A serine at the start of a helix is the landmark of this site on the target, a carrier domain-containing protein. In carrier domains, such a serine normally holds the phosphopantetheine arm.

Target sequence: MESSPQVIQGQAAPSGAPASLVQEVSALWAEHFGCEVGAGDDFFALGGNSMAGIKIIERVEQDYGVRLSVRDFYLAQTPTRVAELIEQGRSGT

Starting minibinder, 67 residues: SIFDVDPEKMSIKELEEYMDALDELMLKKFKLGKAAGGKDPALKKIFEKVASAIAKVHEVYLRKLNQ

The predicted pose of the binder on its target:
């Protein structure tokens, strides 16, 4: 008698990011800005500018192997949305 | 207008000044959009246009620095 009904987990296209990745991006930003950064904190409200954006994009490439579009990064505005961009880049979508 | 320029024709110093001007405009539009509760489509459109300009000048600036 076969006893292992497995539900095939959907490999649904991820539209979000793991909470751990969001926390990692928040920590990356906290290191850069020298203050605590929440998952929903806005890059520009923290004092982000074009040079800060350059450094963070380079750091993301170093840490995750994902080359973020500069335009997409600036429009994402938060660690949550940046983590979504990283996850999308890692999954090949 | 601040968008009627060609970054490819700028010197490194001019690109730095232009990036500073775009950063100031970006922050101004972000603050105005936040004060309007995020519901002003004209501010959103300008914000996106500024973000696109920053992306373009960023690429040109880094390329010229590496020459």
């Amino acid at each position: 008698m076969e006893s292992s009904p497995q539900v095939i987990q959907g490999q649904a296209a991820p539209s979000g990011a793991p909470a751990s990745l969001v926390q990692e991006v928040s920590a990356l930003w906290a290191e850069h800005f020298g203050c605590e950064v929440g998952a929903g904190d806005d890059f520009f409200a923290l004092g982000g500018n074009s040079m800060a954006g350059i450094k963070i994009i380079e750091r993301v490439e170093q840490d995750y192997g994902v080359r973020l579009s500069v335009r997409d990064f600036y429009l994402a505005q938060t660690p949550t949305r940046v983590a979504e961009l990283i996850e999308q880049g890692r999954s090949g979508t | 207008s601040i968008f009627d320029v060609d970054p490819e024709k700028m010197s490194i110093k001019e690109l730095e000044e232009y990036m500073d001007a775009l950063d100031e405009l970006m922050l101004k539009k972000f603050k105005l959009g936040k004060a309007a509760g995020g519901k002003d489509p004209a501010l959103k459109k300008i914000f996106e246009k500024v973000a696109s300009a920053i992306a373009k000048v960023h690429e040109v600036y880094l390329r010229k620095l590496n020459q």

All structures and outcomes here came from computation, so they reflect predicted interfaces and not measured affinities.

Two binder helices faced the target. On helix 1, Asp23 lay against target Asn49 and hydrogen-bonded to the side chain and backbone of that serine, Ser50, while Met26 and Phe30 met target Phe44. On helix 2, residues from Phe47 to His58 covered a surface including target Leu75, Tyr74, Arg71, Val70 and Ile54. A script made each candidate from the best design so far, which I'll call the template, and each was compared with that template.

The first candidate, F30N, left predicted binding about the same. Binder Phe30 had rested against target Asp42, Phe44 and Ala45. Asparagine kept the Phe44 contact and hydrogen-bonded to target Gln77. Elsewhere, binder Lys34 gained a salt bridge to target Asp42, and binder Ala51 lost target Leu75. The polar gains may have offset the lost packing, and the starting design remained the template.

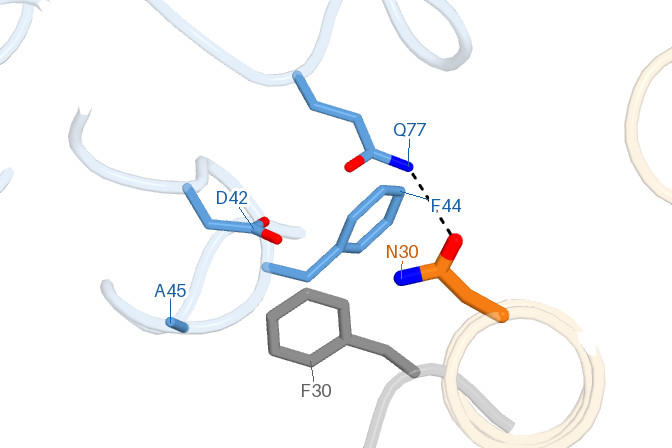
F30N, with the old side chain in gray, the new one in orange, and target Asp42, Phe44, Ala45 and Gln77 in blue. Throughout, dashed lines are the polar contacts of just the one model drawn; the text follows the consensus of the predictions, so the two can differ.

D23N/F47M/L62E was predicted to diminish binding. No reliable complex emerged, leaving only the old contacts to reason from. D23N removed the charge from the group bonded to target Ser50, F47M took a ring away from target Phe44, Leu75 and Gln77, and L62E put an acid near the nonpolar target Ile54. Any of these could have contributed.

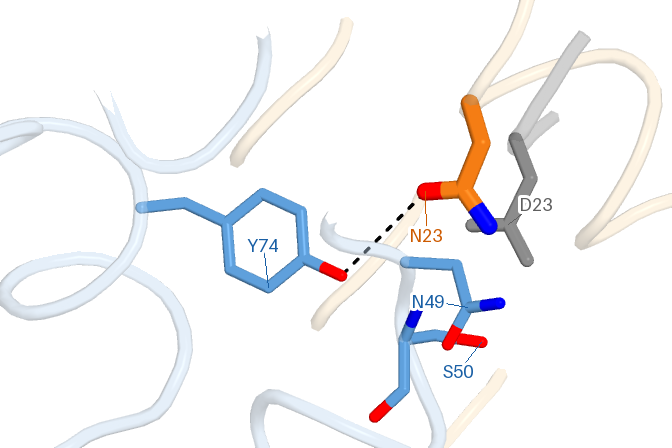
D23N beside target Asn49, Ser50 and Tyr74.

With M26L/L27M/F47L, predicted binding diminished, and the binder could not be placed with confidence. Binder Met26 and Phe47 had both leaned on target Phe44, which Leu27 only grazed. All three replacements were still hydrophobic, suggesting that shape and reach mattered around that ring.

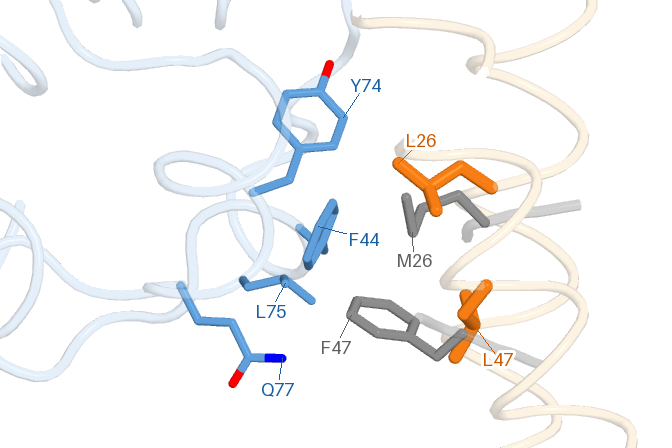
F47L and M26L with target Phe44, Tyr74, Leu75 and Gln77.

E48T/A51K/I54T, all on helix 2, diminished modelled binding and gave no dependable pose. Binder Glu48 and Ala51 had touched target Leu75, and binder Ile54 had lain against target Tyr74. A long, charged lysine may have fitted poorly in the alanine's space, or threonine may have covered the tyrosine less well.

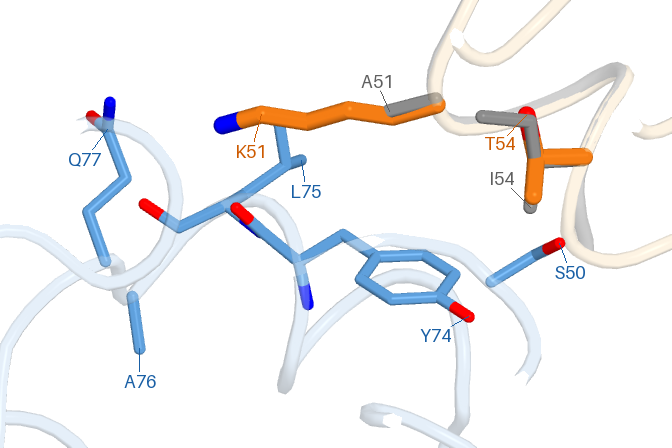
A51K and I54T, laid onto the earlier design's pose, with target Ser50, Tyr74, Leu75, Ala76 and Gln77.

S52Q made little difference to predicted binding. Binder Ser52 had hydrogen-bonded to target Arg71, whereas the longer glutamine only brushed it. That bond apparently contributed little, as is common when water can satisfy both partners. The template kept its serine.

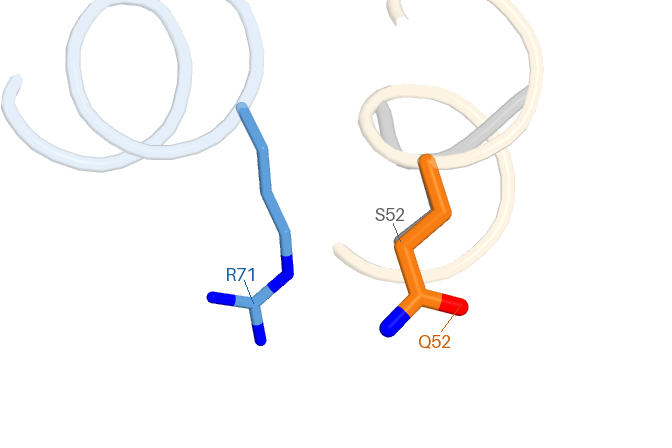
S52Q next to target Arg71.

The charge reversal E48R was also predicted to be roughly neutral. Binder Glu48 had rested on target Leu75, and arginine made only glancing contact there. Neither that packing nor the negative charge seemed essential, and the substitution was not carried forward.

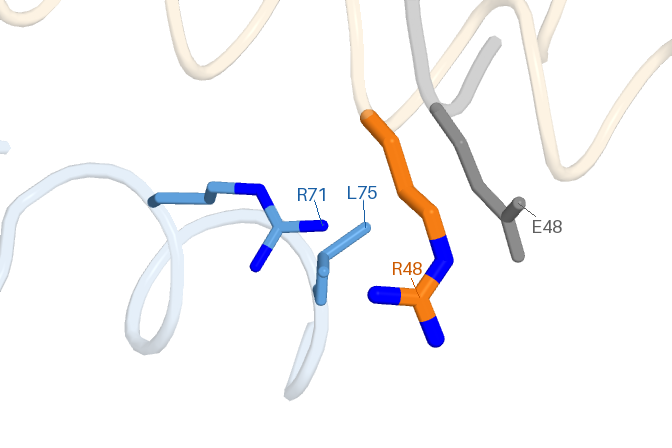
E48R near target Arg71 and Leu75.

For E48N/A55S/H58Y, the prediction was diminished binding, with no trustworthy arrangement of the two chains. In the template, binder Glu48 met target Leu75, Ala55 sat against target Val70 and Arg71, and His58 touched target Ile54 and Val70. A hydroxyl at 55 or a larger ring at 58 could have disturbed the fit around the valine.

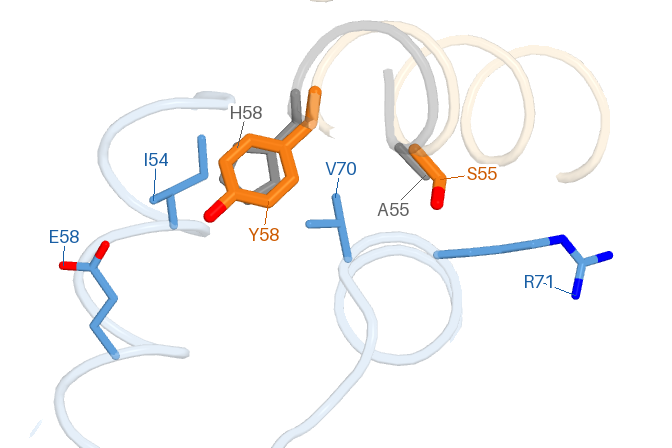
H58Y and A55S with target Ile54, Glu58, Val70 and Arg71.

L27K/K29Y/H58I was predicted to boost binding greatly. Binder Ile58 kept the histidine's contacts with target Ile54 and Val70 and added Ser50, although binder Ala51 lost target Leu75. Neither Lys27 nor Tyr29 on helix 1 touched the target consistently. A branched hydrocarbon suiting an aliphatic patch better than a polar ring is the likeliest explanation, but H58I was never tested alone. All three substitutions entered the template.

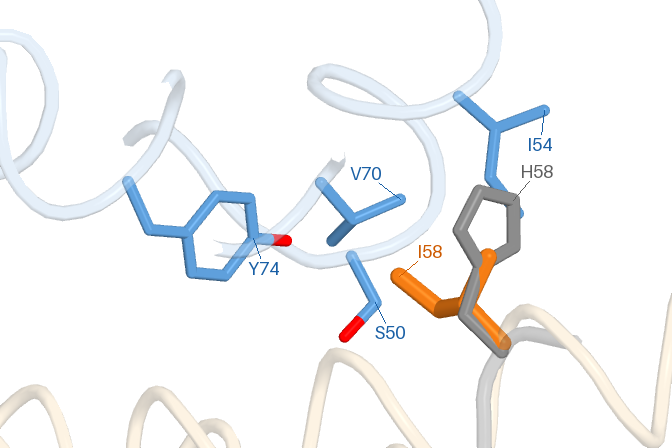
H58I among target Ser50, Ile54, Val70 and Tyr74.

On that template, D23N/F30W/I58Y sharply diminished predicted binding. The candidate neutralized the binder's aspartate at target Ser50, enlarged the ring facing target Asp42, Phe44 and Ala45, and put a bulky phenol where Ile58 had fitted. Its pose was too uncertain to show which mattered most.

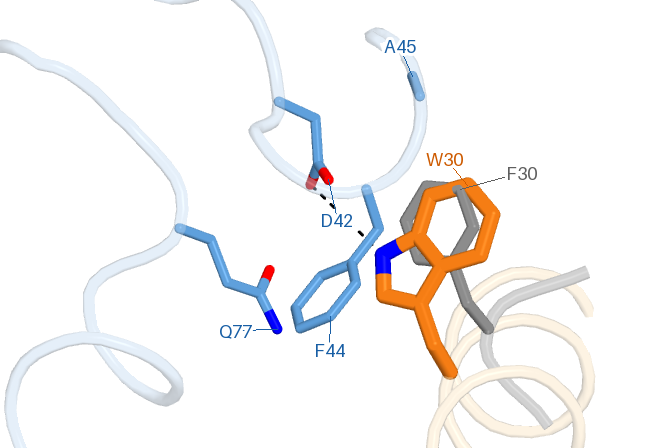
F30W with target Asp42, Phe44, Ala45 and Gln77.

A55F/I58N/Y61K was expected to diminish binding severely and yielded no credible complex. Phenylalanine probably needed more room than binder Ala55 had occupied against target Val70 and Arg71. Meanwhile, binder Ile58 and Tyr61, which had both covered target Ile54, gave way to polar or charged residues less suited to that hydrophobic side chain.

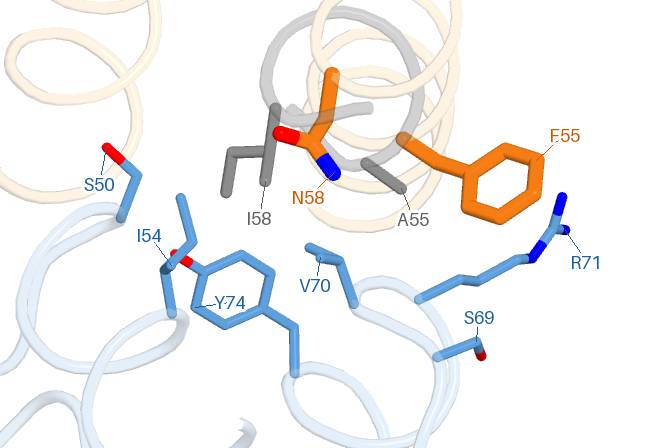
I58N and A55F with target Ser50, Ile54, Val70, Arg71 and Tyr74.

Next came F47R/I58M/L62M, for which computed binding was greatly diminished and the pose unresolved. Arginine brought a charge to where binder Phe47 had met target Phe44 and Leu75. The methionines replaced branched side chains lying on target Ile54, preserving hydrophobicity but adding flexibility. Either kind of change might have been costly.

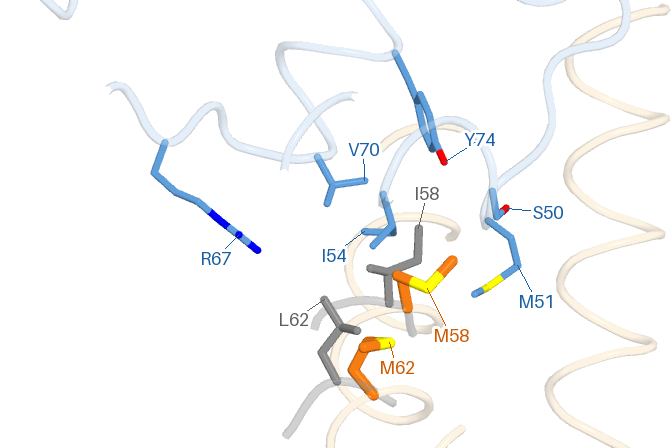
I58M and L62M with target Ser50, Met51, Ile54, Val70 and Tyr74.

F47L/S52D/A55P diminished predicted binding and shifted the binder on the target. Binder Asp52 formed a salt bridge with target Arg71, but Leu47 scarcely reached target Leu75, and Pro55 retained only target Val70. Binder Asp23 and Lys27 picked up target Phe44, while Phe30 left it for target Gln77. Binder Met19 also lost target Ser50, and Ile58 lost target Val70. Proline cannot donate a helical backbone hydrogen bond, so a distorted helix 2 was a plausible cause.

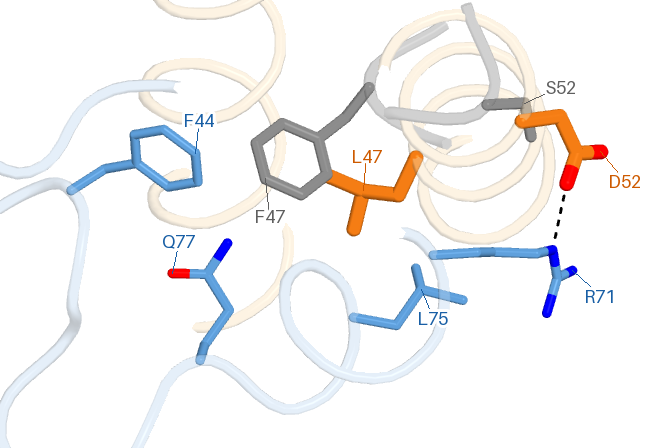
F47L and S52D with target Phe44, Arg71, Leu75 and Gln77.

M19H/F47L/A55S was predicted to diminish binding by a wide margin, and no convincing pose was found. Binder Met19 had lain against target Ser50, Phe47 against target Phe44, Leu75 and Gln77, and Ala55 against target Val70 and Arg71. Making two of these more polar and shrinking the other may have loosened both helices at once.

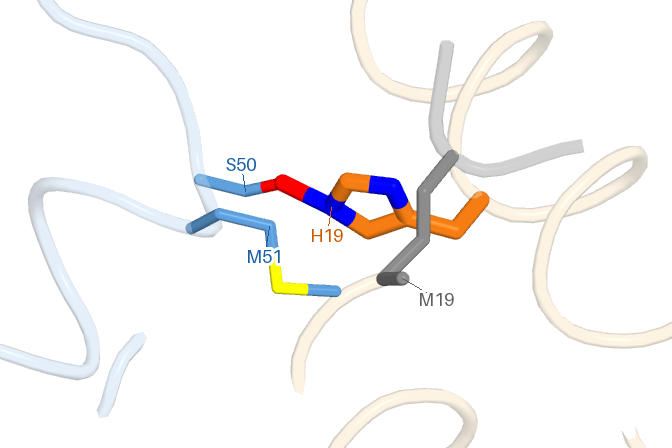
M19H beside target Ser50 and Met51.

M26F/F47V/S52D boosted predicted binding. Binder Phe26 reached target Tyr74 as well as Phe44, Val47 withdrew to a faint contact with target Leu75, and Asp52 replaced a hydrogen bond to target Arg71 with a salt bridge. Binder Asp23 gained a hydrogen bond to target Tyr74, and both it and Lys27 met target Phe44 as Phe30 left it. In effect, the aromatic ring facing Phe44 moved from helix 2 to helix 1, perhaps with the small valine making room. This candidate became the template.

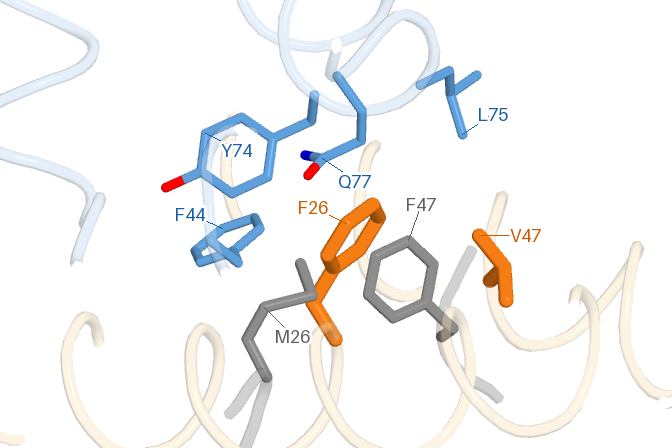
M26F and F47V with target Phe44, Tyr74, Leu75 and Gln77.

With F30R/I58Y/L65Q, modelled binding diminished steeply. Binder Arg30 added a salt bridge to target Asp42 and a hydrogen bond to target Gln77, while position 65 stayed out of steady contact. However, binder Tyr58 lacked the isoleucine's contact with target Ser50, and Asp23 came off target Phe44. Every candidate with tyrosine at 58 had lost ground, which made it a suspect, though burying a charge at 30 could also have carried a cost.

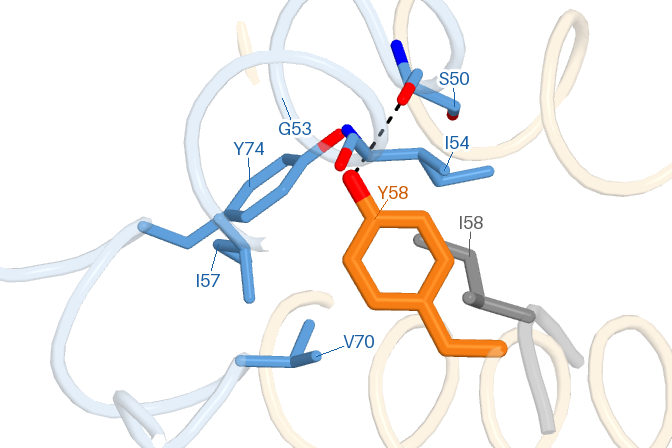
I58Y among target Ser50, Gly53, Ile54, Ile57, Val70 and Tyr74.

The reversion F26M was predicted to diminish binding greatly. Methionine still touched target Phe44 but no longer reached Tyr74, and the hydrogen bond from binder Asp23 to that tyrosine disappeared. This single substitution isolated the value of Phe26, at least with valine at binder position 47. Its rigid ring probably bridged the two target aromatics and helped keep the neighboring hydrogen bond aligned.

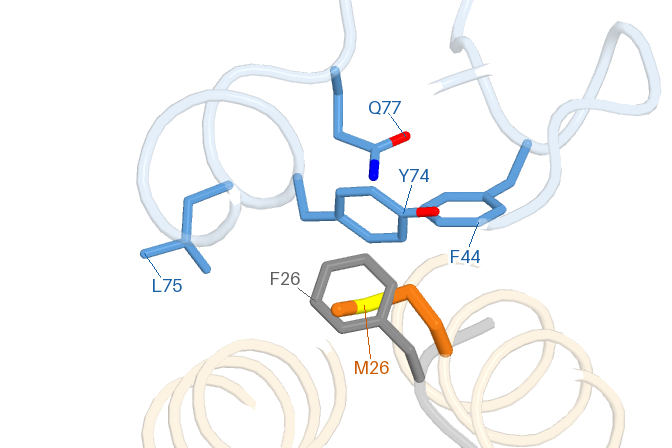
F26M with target Phe44, Tyr74, Leu75 and Gln77.

F30T gave a boost in predicted binding and was taken into the template. By then binder Phe30 rested only on target Gln77. Threonine just skimmed target Asp42 and Gln77, and binder Asp23 lost its contact with target Phe44, so the contacts do not explain the gain. Possibly a large ring at 30 had become redundant once Phe26 sat a turn away.

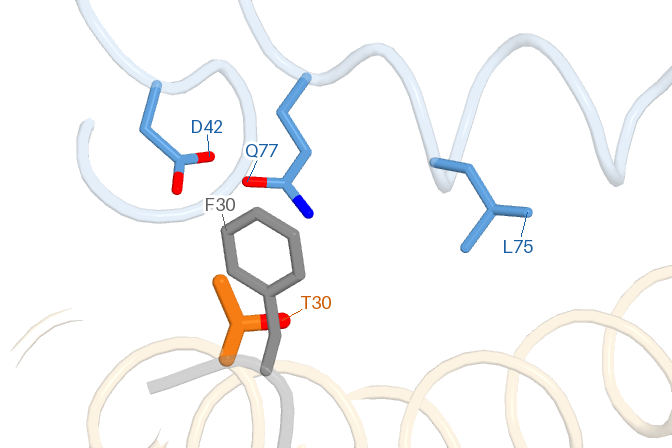
F30T near target Asp42, Leu75 and Gln77.

E24K left computed binding essentially unchanged. Neither glutamate nor lysine at this helix 1 position made lasting contact with the target. Binder Lys27 gained a hydrogen bond to the backbone of target Gly48 without evident benefit, and the template stayed as it was.

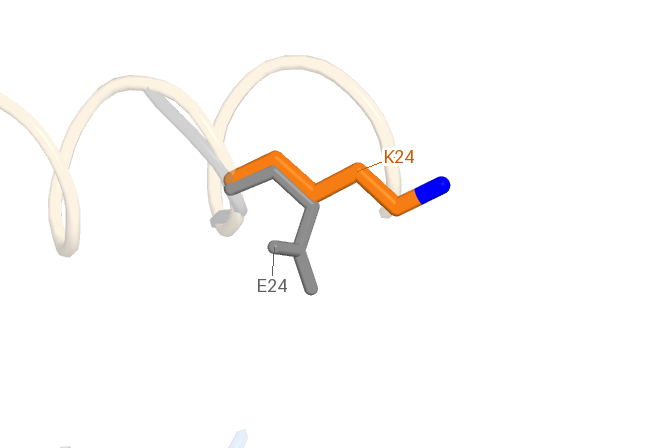
E24K on the binder, with no target residue close enough to be drawn.

M19H/K27V/L62F strongly diminished predicted binding. Binder His19 still touched target Ser50, and Phe62 gained packing against target Ile54 and Glu58, but Val27 hardly reached target Phe44. Binder Asp23, Ile58 and Tyr61 also lost their contacts with target Asn49, Ser50 and Met51, respectively. Extra bulk at the edge may have eased the binder off the serine region, though the substitutions were not separated.

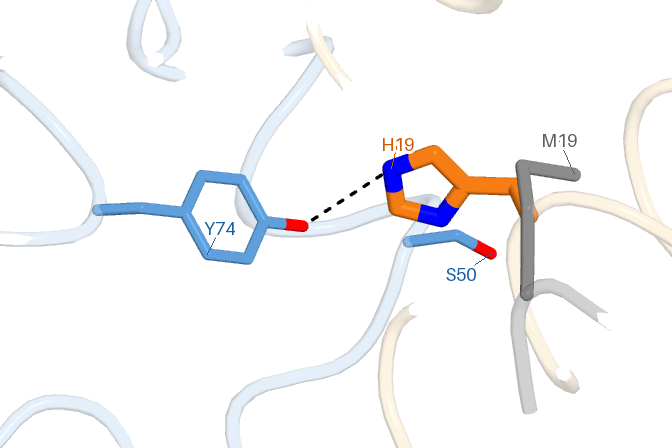
M19H with target Ser50 and Tyr74.

The best design overall was the template that emerged from F30T, carrying M26F/L27K/K29Y/F30T/F47V/S52D/H58I. Together, these substitutions were predicted to boost binding greatly over the start, and the interface was modelled with confidence.

Final sequence: SIFDVDPEKMSIKELEEYMDALDELFKKYTKLGKAAGGKDPALKKIVEKVADAIAKVIEVYLRKLNQ

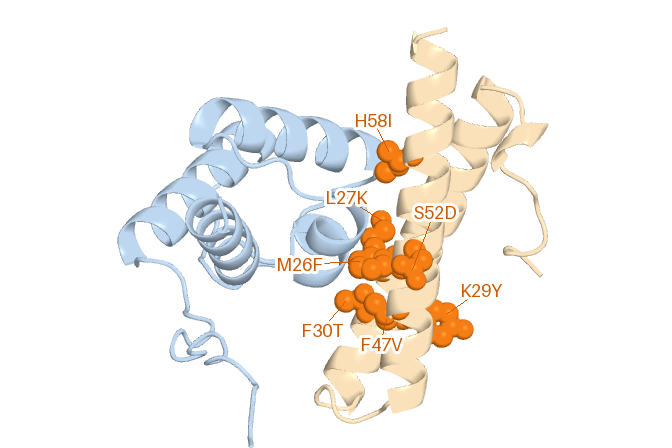
The final complex, with the target in pale blue, the binder in pale orange and the side chains that differ from the start as orange spheres.

For this target, the predictions favored a polar anchor surrounded by closely fitted nonpolar side chains. On helix 1, binder Asp23 hydrogen-bonded to target Ser50 and Tyr74, with Met19 alongside the serine. Binder Phe26, the choice best supported by a single substitution, lay against target Phe44, Tyr74 and Gln77, and Lys27 also covered Phe44. On helix 2, the favored pattern was compact and aliphatic: binder Ile54 on target Tyr74, a small Ala55 against target Val70 and Arg71, and a branched Ile58 among target Ser50, Ile54 and Val70. Binder Ala51 on target Leu75 and Tyr61 on target Met51 extended that surface.

At the rim, binder Asp52 paired with target Arg71 and binder Lys34 with target Asp42, though neither salt bridge was shown to help alone. Binder positions 24 and 48 tolerated charge reversal, and small residues served at 30 and 47 once Phe26 was present. The predictions argued against giving up that ring. Less directly, because the evidence came from combined substitutions, they also disfavored neutralizing Asp23, putting histidine at 19, replacing Ala55 with serine, phenylalanine or proline, and exchanging Ile58 for an aromatic, polar or more flexible side chain.